# A nanobody against a Lactobacillales NUDIX domain-containing protein

The target, a NUDIX domain-containing protein from Lactobacillales: MRARVIIYNPKLDSILLIHRKKNGRDYWVIPGGGAKNQETPTQTAIREIKEELDLDFVPQELSSIFEIAEEDEVQKVFLLKPI

The starting nanobody, numbered sequentially along its chain: EVQLVESGGGLVQPGGSLRLSCAASGRPISRYDTAWFRQAPGQEREFVAGIMSAIGLPLYADSVRGRFTNSRDNSKNTLYLQMNSLRAEDTAVYYCAAGRSPSLELYLNDDEYAYWGQGTLVTVSS

Backbone model:
């Protein structure tokens, strides 16, 4: 299971992407990552965003908006409310 | 499988505009992350613009941002690249490409794209 967090800036009408260059791959991605051990999707989202962006938030600031069932894993997509 | 066919290339003066089309068949193009690439003579193929299909987000290379507009018309199963304020350095063969499955990543390297059109030539010259 992977969790992804859309971080929307309404003043810029933009979302935050991470630009990665790794192992011959060059891409933009919505912040997030894979669950560790027995994490819930919300716990994964909080941990990954802290690791990637040094941003803290509480579970109540996340809204689940959709899932993508891909290959080996489900990706749970959340919206982080501004402010 | 999806098949892609580009059209709309041609000769244009600097400052001019062209609109490229990429007609898709076989499968709905909305199911793929898509991109436009270009290759000038003697150069490697480079990313121009793309769409992250999971959220419908268009993205652009810095060299074209503000001049090119990337869009998709799902009812016609067609991608468009509107090219404005064209410059000599925009001269290239332009390709549309599709990934193998939808994702939350948009790749800039061409070896991550499974489906390709034949290309359409754009020449920007006085």
């Amino acid at each position: 299971m992977r969790a992804r967090v859309i971080i929307y800036n309404p003043k810029l009408d933009s979302i935050l992407l991470i630009h990665r260059k790794k192992n011959g791959r060059d891409y933009w991605v919505i912040p997030g990552g894979g669950a560790k051990n027995q994490e819930t999707p919300t716990q994964t989202a909080i941990r990954e965003i802290k690791e990637e962006l040094d941003l803290d938030f509480v579970p109540q600031e996340l809204s689940s908006i959709f899932e993508i069932a891909e290959e080996d894993e489900v990706q749970k997509v959340f919206l982080l409310k501004p402010i | 499988e999806v098949q892609l066919v580009e059209s709309g290339g041609g000769l244009v003066q600097p400052g001019g505009s062209l609109r490229l089309s990429c007609a898709a068949s076989g499968r709905p193009i909305s199911r793929y992350d898509t991109a436009w690439f270009r290759q000038a003579p003697g150069q490697e193929r480079e990313f121009v613009a793309g769409i992250m299909s999971a959220i419908g987000l268009p993205l652009y290379a810095d060299s074209v941002r503000g001049r090119f507009t990337n869009s998709r018309d799902n009812s016609k199963n067609t991608l468009y690249l509107q090219m404005n304020s064209l410059r000599a350095e925009d001269t290239a063969v332009y390709y549309c490409a599709a990934g193998r499955s939808p994702s939350l990543e948009l790749y800039l390297n061409d070896d991550e794209y499974a489906y390709w059109g034949q290309g359409t030539l754009v020449t920007v010259s006085s």

All structures and binding changes here are computed predictions, not measurements.

## CDR3 beside the target's Arg4 and Ile30

If S101R and L104A are made in the binder's CDR3 loop, binding is likely to be comparable, so the starting design stays. Ala104 keeps leucine's backbone hydrogen bond to target Ile30 and still touches Arg4 and Ile30, but no longer reaches Ile68 or Gln75. Binder Arg101 grazes target Glu71, whereas serine had no steady partner. The separate effects of the replacements are unknown.

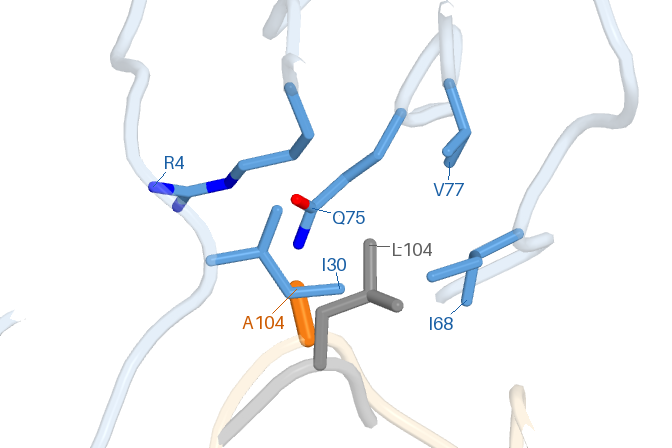
L104A, with the old side chain gray, the new one orange, and target Arg4, Ile30, Ile68, Gln75 and Val77 blue. Here and below, any dashes link polar atoms that lie close in one sampled model; some don't hold up in repeat predictions, and the text doesn't count them.

The short version for P102D with L104F: likely better binding. Both are carried forward. Phe104 keeps leucine's contacts and also reaches target Val77, while Asp102 rests against target Ile68, where proline only brushed Glu70. The larger ring plausibly fills this partly hydrophobic site better, though either replacement could contribute.

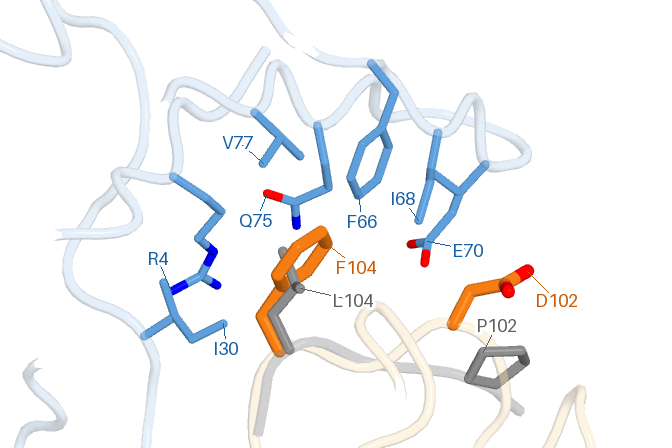
L104F and P102D with target Arg4, Ile30, Ile68, Glu70, Gln75 and Val77.

The F104L, L106I variant is predicted to engage the target less strongly than the best design so far. Returning to leucine gives up target Val77, and binder Ile55 and Asp102 lose touch with target Ile30 and Ile68, respectively. Ile106 keeps the backbone hydrogen bond to target Trp28 and now also leans against that residue. The loss of the ring seems the likelier cause.

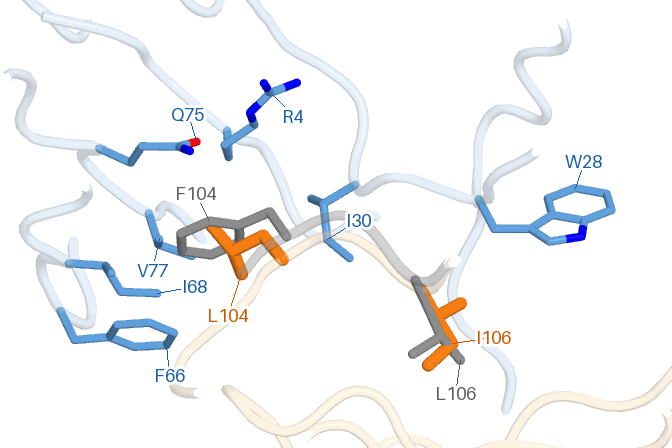
F104L and L106I with target Arg4, Trp28, Ile30, Ile68 and Val77.

If F104W is made, binding is likely to be poorer. Tryptophan retains phenylalanine's partners, reaches target Phe66 and hydrogen-bonds to Glu70, but binder Asp102 loses target Ile68. The bulkier ring may force the loop to adjust: a longer list of contacts need not mean a better fit.

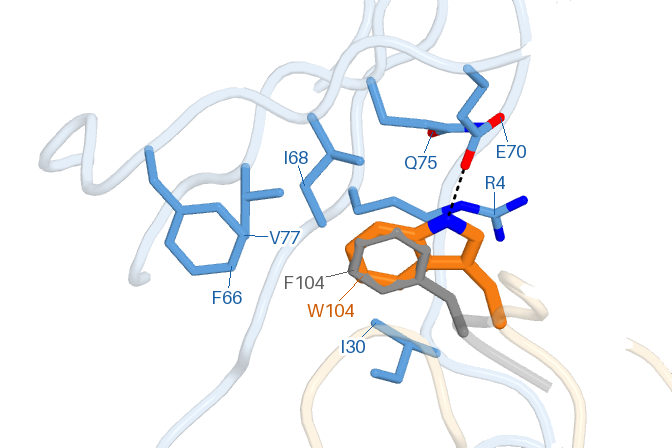
F104W with target Arg4, Ile30, Phe66, Ile68, Glu70, Gln75 and Val77.

## CDR2 beside the target's Phe66

In short, I55K is likely to bind far worse. In the best design so far, Ile55 of CDR2 lies against target Ile30 and Phe66; lysine keeps only Phe66. Binder Asp102 again loses target Ile68, although binder Tyr107 gains a hydrogen bond to target Arg25. A charged group is costly to pull out of water, and this nonpolar patch probably offers nothing in return.

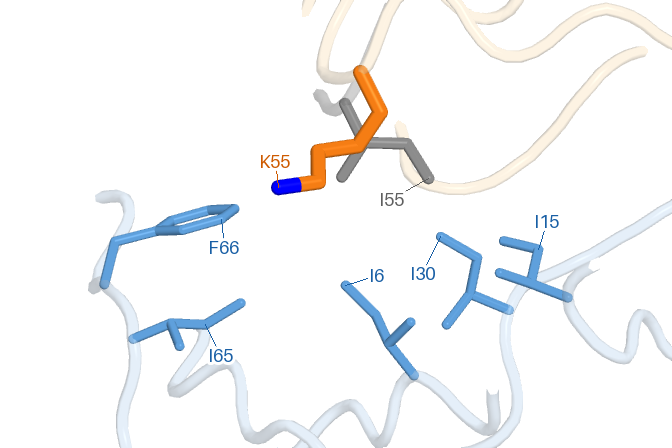
I55K with target Ile6, Ile15, Ile30, Ile65 and Phe66.

## CDR3 along the target's Trp28 strand

The L106I variant is expected to engage the target about as strongly as the best design so far, and is not kept. Leucine and isoleucine both make a backbone hydrogen bond to target Trp28. That bond uses no side-chain atoms, which may explain why this replacement alone is tolerated. It also points to F104L as the larger problem in the earlier pair.

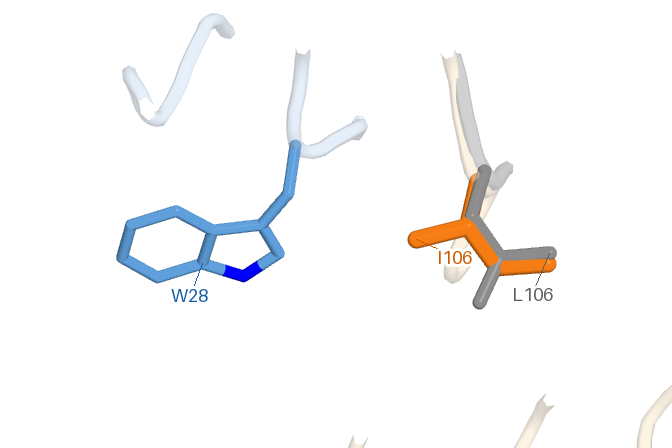
L106I with target Trp28.

If F104D and L106Y are made together, binding is likely to be poorer. Asp104 forms a salt bridge with target Arg4 and a hydrogen bond to Gln75, but sits near the like charge of Glu70 and gives up the ring's packing against Ile30, Ile68 and Val77. Binder Ile55, Leu59 and Asp102 also lose contacts, while Tyr106 keeps the backbone bond to target Trp28. The new polar interactions seem not to repay the lost packing, though the tyrosine may share the blame.

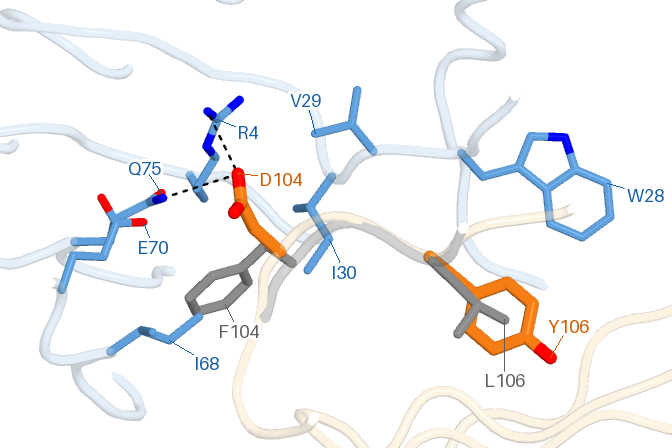
F104D and L106Y with target Arg4, Trp28, Ile30, Glu70 and Gln75.

The short version for L108Y: likely better binding. It joins P102D and L104F in the best design so far. Like leucine, Tyr108 makes a backbone hydrogen bond to target Asp26 and lies against Asp26 and Trp28, but it adds a hydrogen bond to Trp28. Tyrosine probably suits this spot by combining a broad ring with a polar tip. Changes around target Arg25 may help too: it gains a salt bridge with binder Asp111 and is no longer close to the positive charge of binder Arg100.

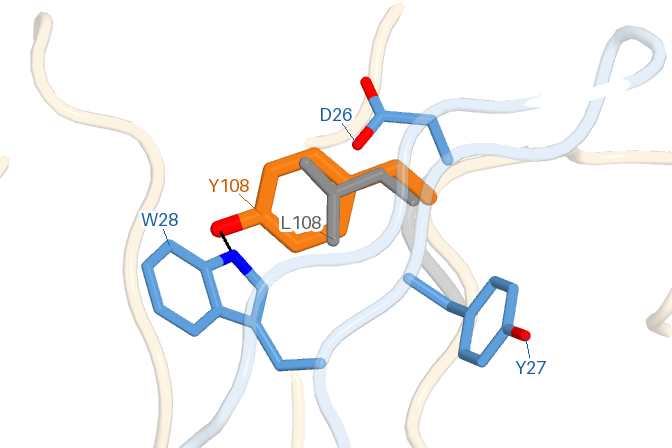
L108Y with target Asp26, Tyr27 and Trp28.

## The margins of CDR2 and CDR3

The G56S, A114D variant is predicted to bind about as strongly as the best design so far, which stays unchanged. Neither position 56 in CDR2 nor position 114 in CDR3 has a steady target contact before or after. Binder Asp102 comes near the like charge of target Glu70, with no evident net cost.

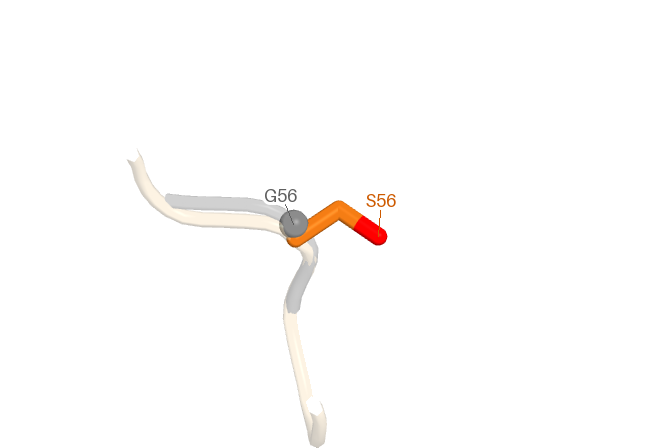
G56S, with no target residue near enough to draw.

If S53R and L106I are made, poorer binding is expected. In CDR2, Arg53 forms a salt bridge with target Glu70, where serine had no stable contact, and Ile106 keeps its backbone bond to target Trp28. Binder Asp102 trades target Ile68 for polar bonds to Arg4 and Gln75, while binder Asp111 loses its salt bridge to target Arg25. The rearrangement may cost more than it gains, but cannot be assigned to either replacement.

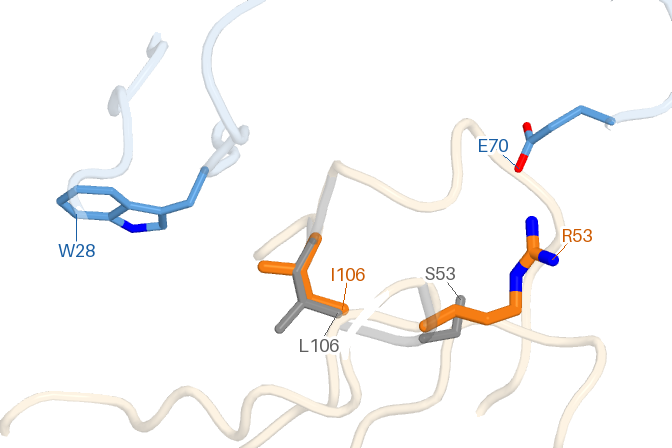
L106I and S53R with target Trp28 and Glu70.

For A114D alone, the short version is likely no change, and it is not adopted. Position 114 still has no steady partner. Binder Asp102 leaves target Ile68 for a salt bridge with Arg4, close to the like-charged Glu70, which gains a hydrogen bond to binder Ser103. Losing the Ile68 contact therefore does not always signal a poorer design.

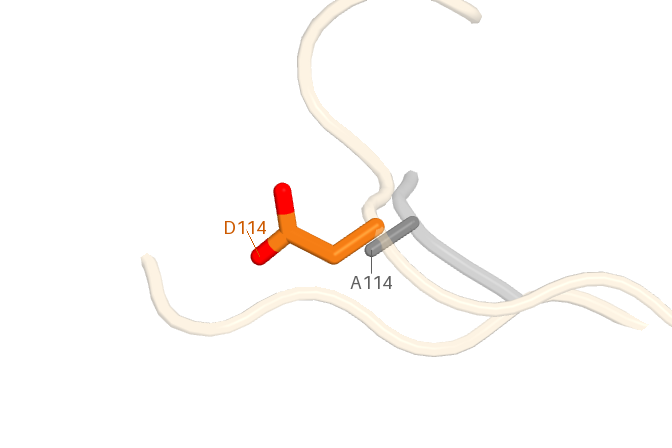
A114D, with no target residue near enough to draw.

The variant combining L106I and A114D is predicted to engage the target less strongly than the best design so far. Contacts at both positions are unchanged. Elsewhere, binder Asp102 again trades target Ile68 for polar partners, binder Asn109 loses its hydrogen bond to the backbone of target Gly24, and binder Asp111 loses target Arg25. These indirect losses may matter. Each replacement looked neutral alone, although L106I was tried before Tyr108 was present, so tolerance may not transfer between designs.

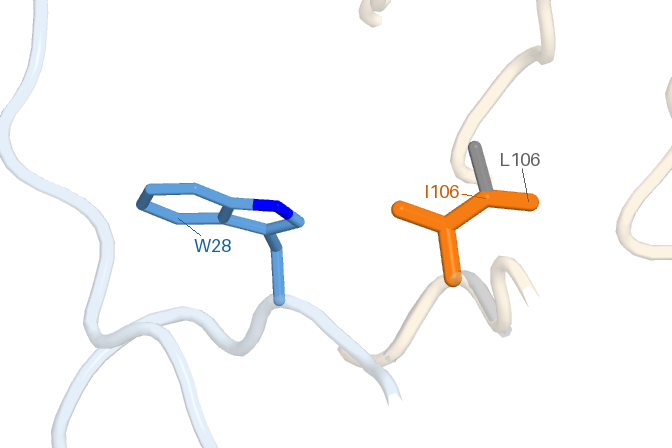
L106I with target Trp28.

## Binder positions 52, 99 and 107

If M52I and G99M are made, binding is likely to be poorer. Ile52 in CDR2 touches target Ile30 as methionine did, and position 99 in CDR3 has no steady contact with either side chain. Binder Leu57 loses target Ile15, and binder Asp102 loses Ile68. This suggests a shift in how the loops sit, without showing which replacement causes it.

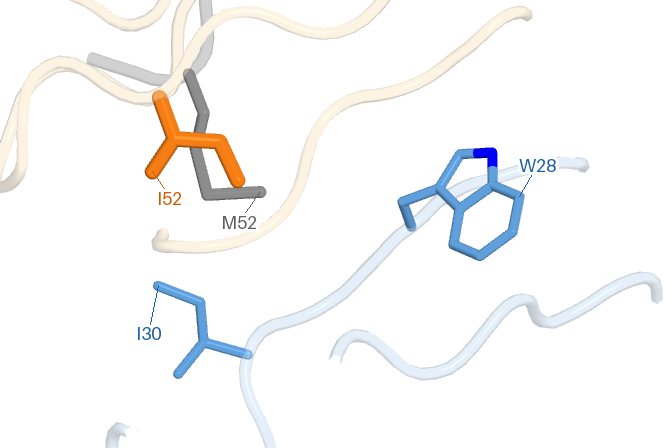
M52I with target Trp28 and Ile30.

In brief, M52P with Y107M is likely to bind far worse. Met52 previously met target Ile30, and Tyr107 lay against target Arg25 and Tyr27. The variant cannot be placed reliably on the target, so there are no new contacts to interpret. Proline could distort CDR2, and methionine could be a poor substitute for the flat ring, but both ideas are conjecture.

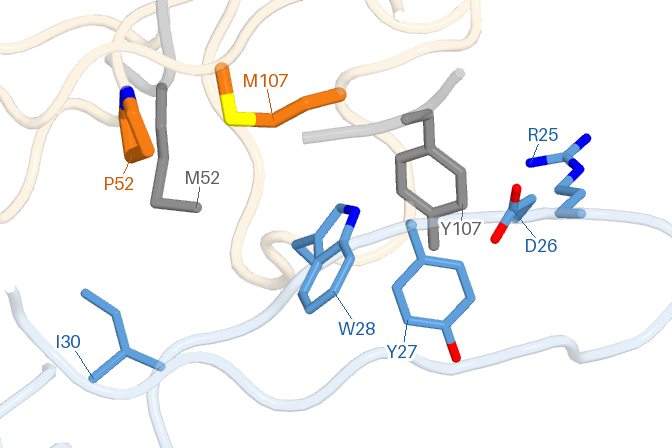
Y107M and M52P with target Arg25, Asp26, Tyr27, Trp28 and Ile30.

The G99M variant is expected to engage the target less strongly than the best design so far. This replacement could therefore account for the earlier result with M52I. Neither glycine nor methionine makes steady target contact; elsewhere, binder Met52 and Glu112 gain contacts and Asp102 loses target Ile68. These changes do not explain the outcome. Perhaps the loop needs glycine's small size or backbone freedom.

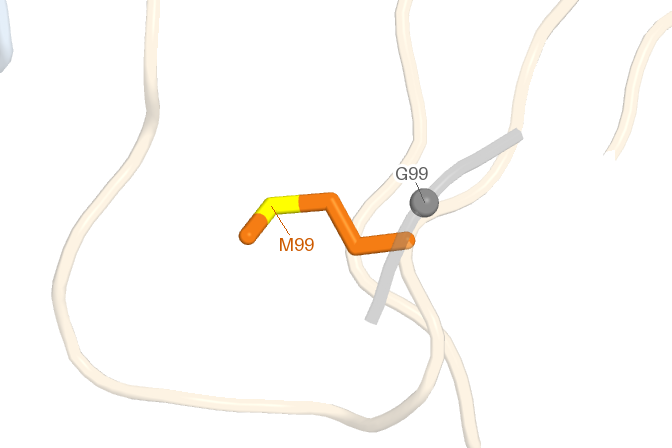
G99M, with no target residue near enough to draw.

## CDR3 from the target's Gly24 to Ile30

If Y108P is made, binding is likely to be far poorer. Pro108 still touches target Asp26, but loses the backbone hydrogen bond to it and all contact with Trp28. Neighbouring binder Asn109 also lets go of target Gly24, Arg25 and Asp26. Proline lacks a backbone NH and restricts the chain's shape, so it probably breaks the pairing that both leucine and tyrosine support.

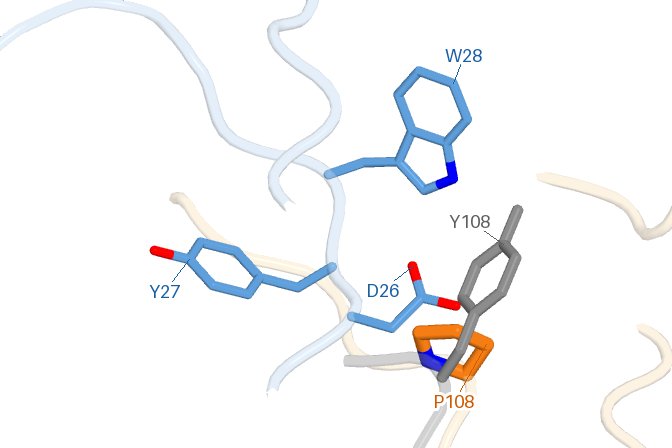
Y108P with target Asp26, Tyr27 and Trp28.

The short version for F104V with Y107V: likely worse binding. Val104 keeps target Arg4 and Ile30, including the backbone bond, but falls short of Ile68, Gln75 and Val77. Val107 retains target Tyr27 and loses Arg25, which forms a salt bridge with binder Glu105 in place of Asp111. Both valines cover less surface than the rings they replace, and either may contribute to the decline.

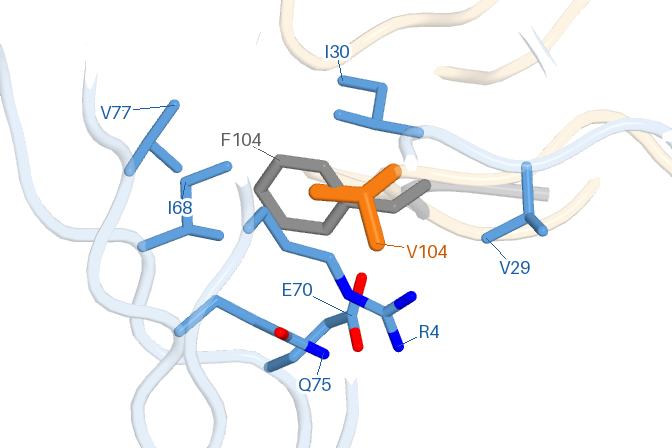
F104V with target Arg4, Ile30, Ile68, Gln75 and Val77.

## The whole interface

The best design overall carries P102D, L104F and L108Y: EVQLVESGGGLVQPGGSLRLSCAASGRPISRYDTAWFRQAPGQEREFVAGIMSAIGLPLYADSVRGRFTNSRDNSKNTLYLQMNSLRAEDTAVYYCAAGRSDSFELYYNDDEYAYWGQGTLVTVSS

It is predicted to bind better than the starting nanobody, with moderate confidence in the modelled interface.

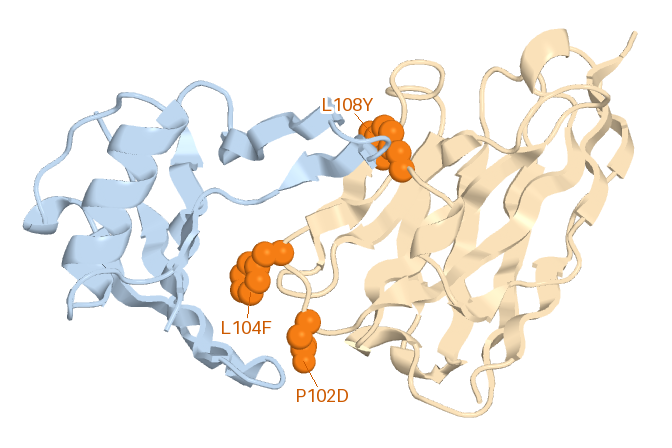
The final complex, with the target pale blue, the binder pale orange and the side chains that differ from the start as orange spheres.

The predictions favor a CDR3 whose backbone pairs with the target, joining binder positions 104, 106 and 108 to target Ile30, Trp28 and Asp26. At 104 they favor phenylalanine, which reaches target Val77 without tryptophan's bulk; it arrived with Asp102, whose own contribution is unresolved. At 108 they favor tyrosine, which both lies against and hydrogen-bonds to target Trp28. Position 106 acts mainly through its backbone, though leucine remains the safer choice.

Around this core, the favored design has Tyr107 against target Arg25 and Tyr27, with the binder's acidic Asp111 and Glu112 beside that arginine. In CDR2, nonpolar Met52, Ile55, Leu57 and Leu59 cover target Ile15, Leu17, Trp28, Ile30 and Phe66.

The predictions argue most strongly against lysine at 55, proline at 108 and the M52P, Y107M pair. They also favor glycine over methionine at 99, and give no support to trading nonpolar packing for new salt bridges.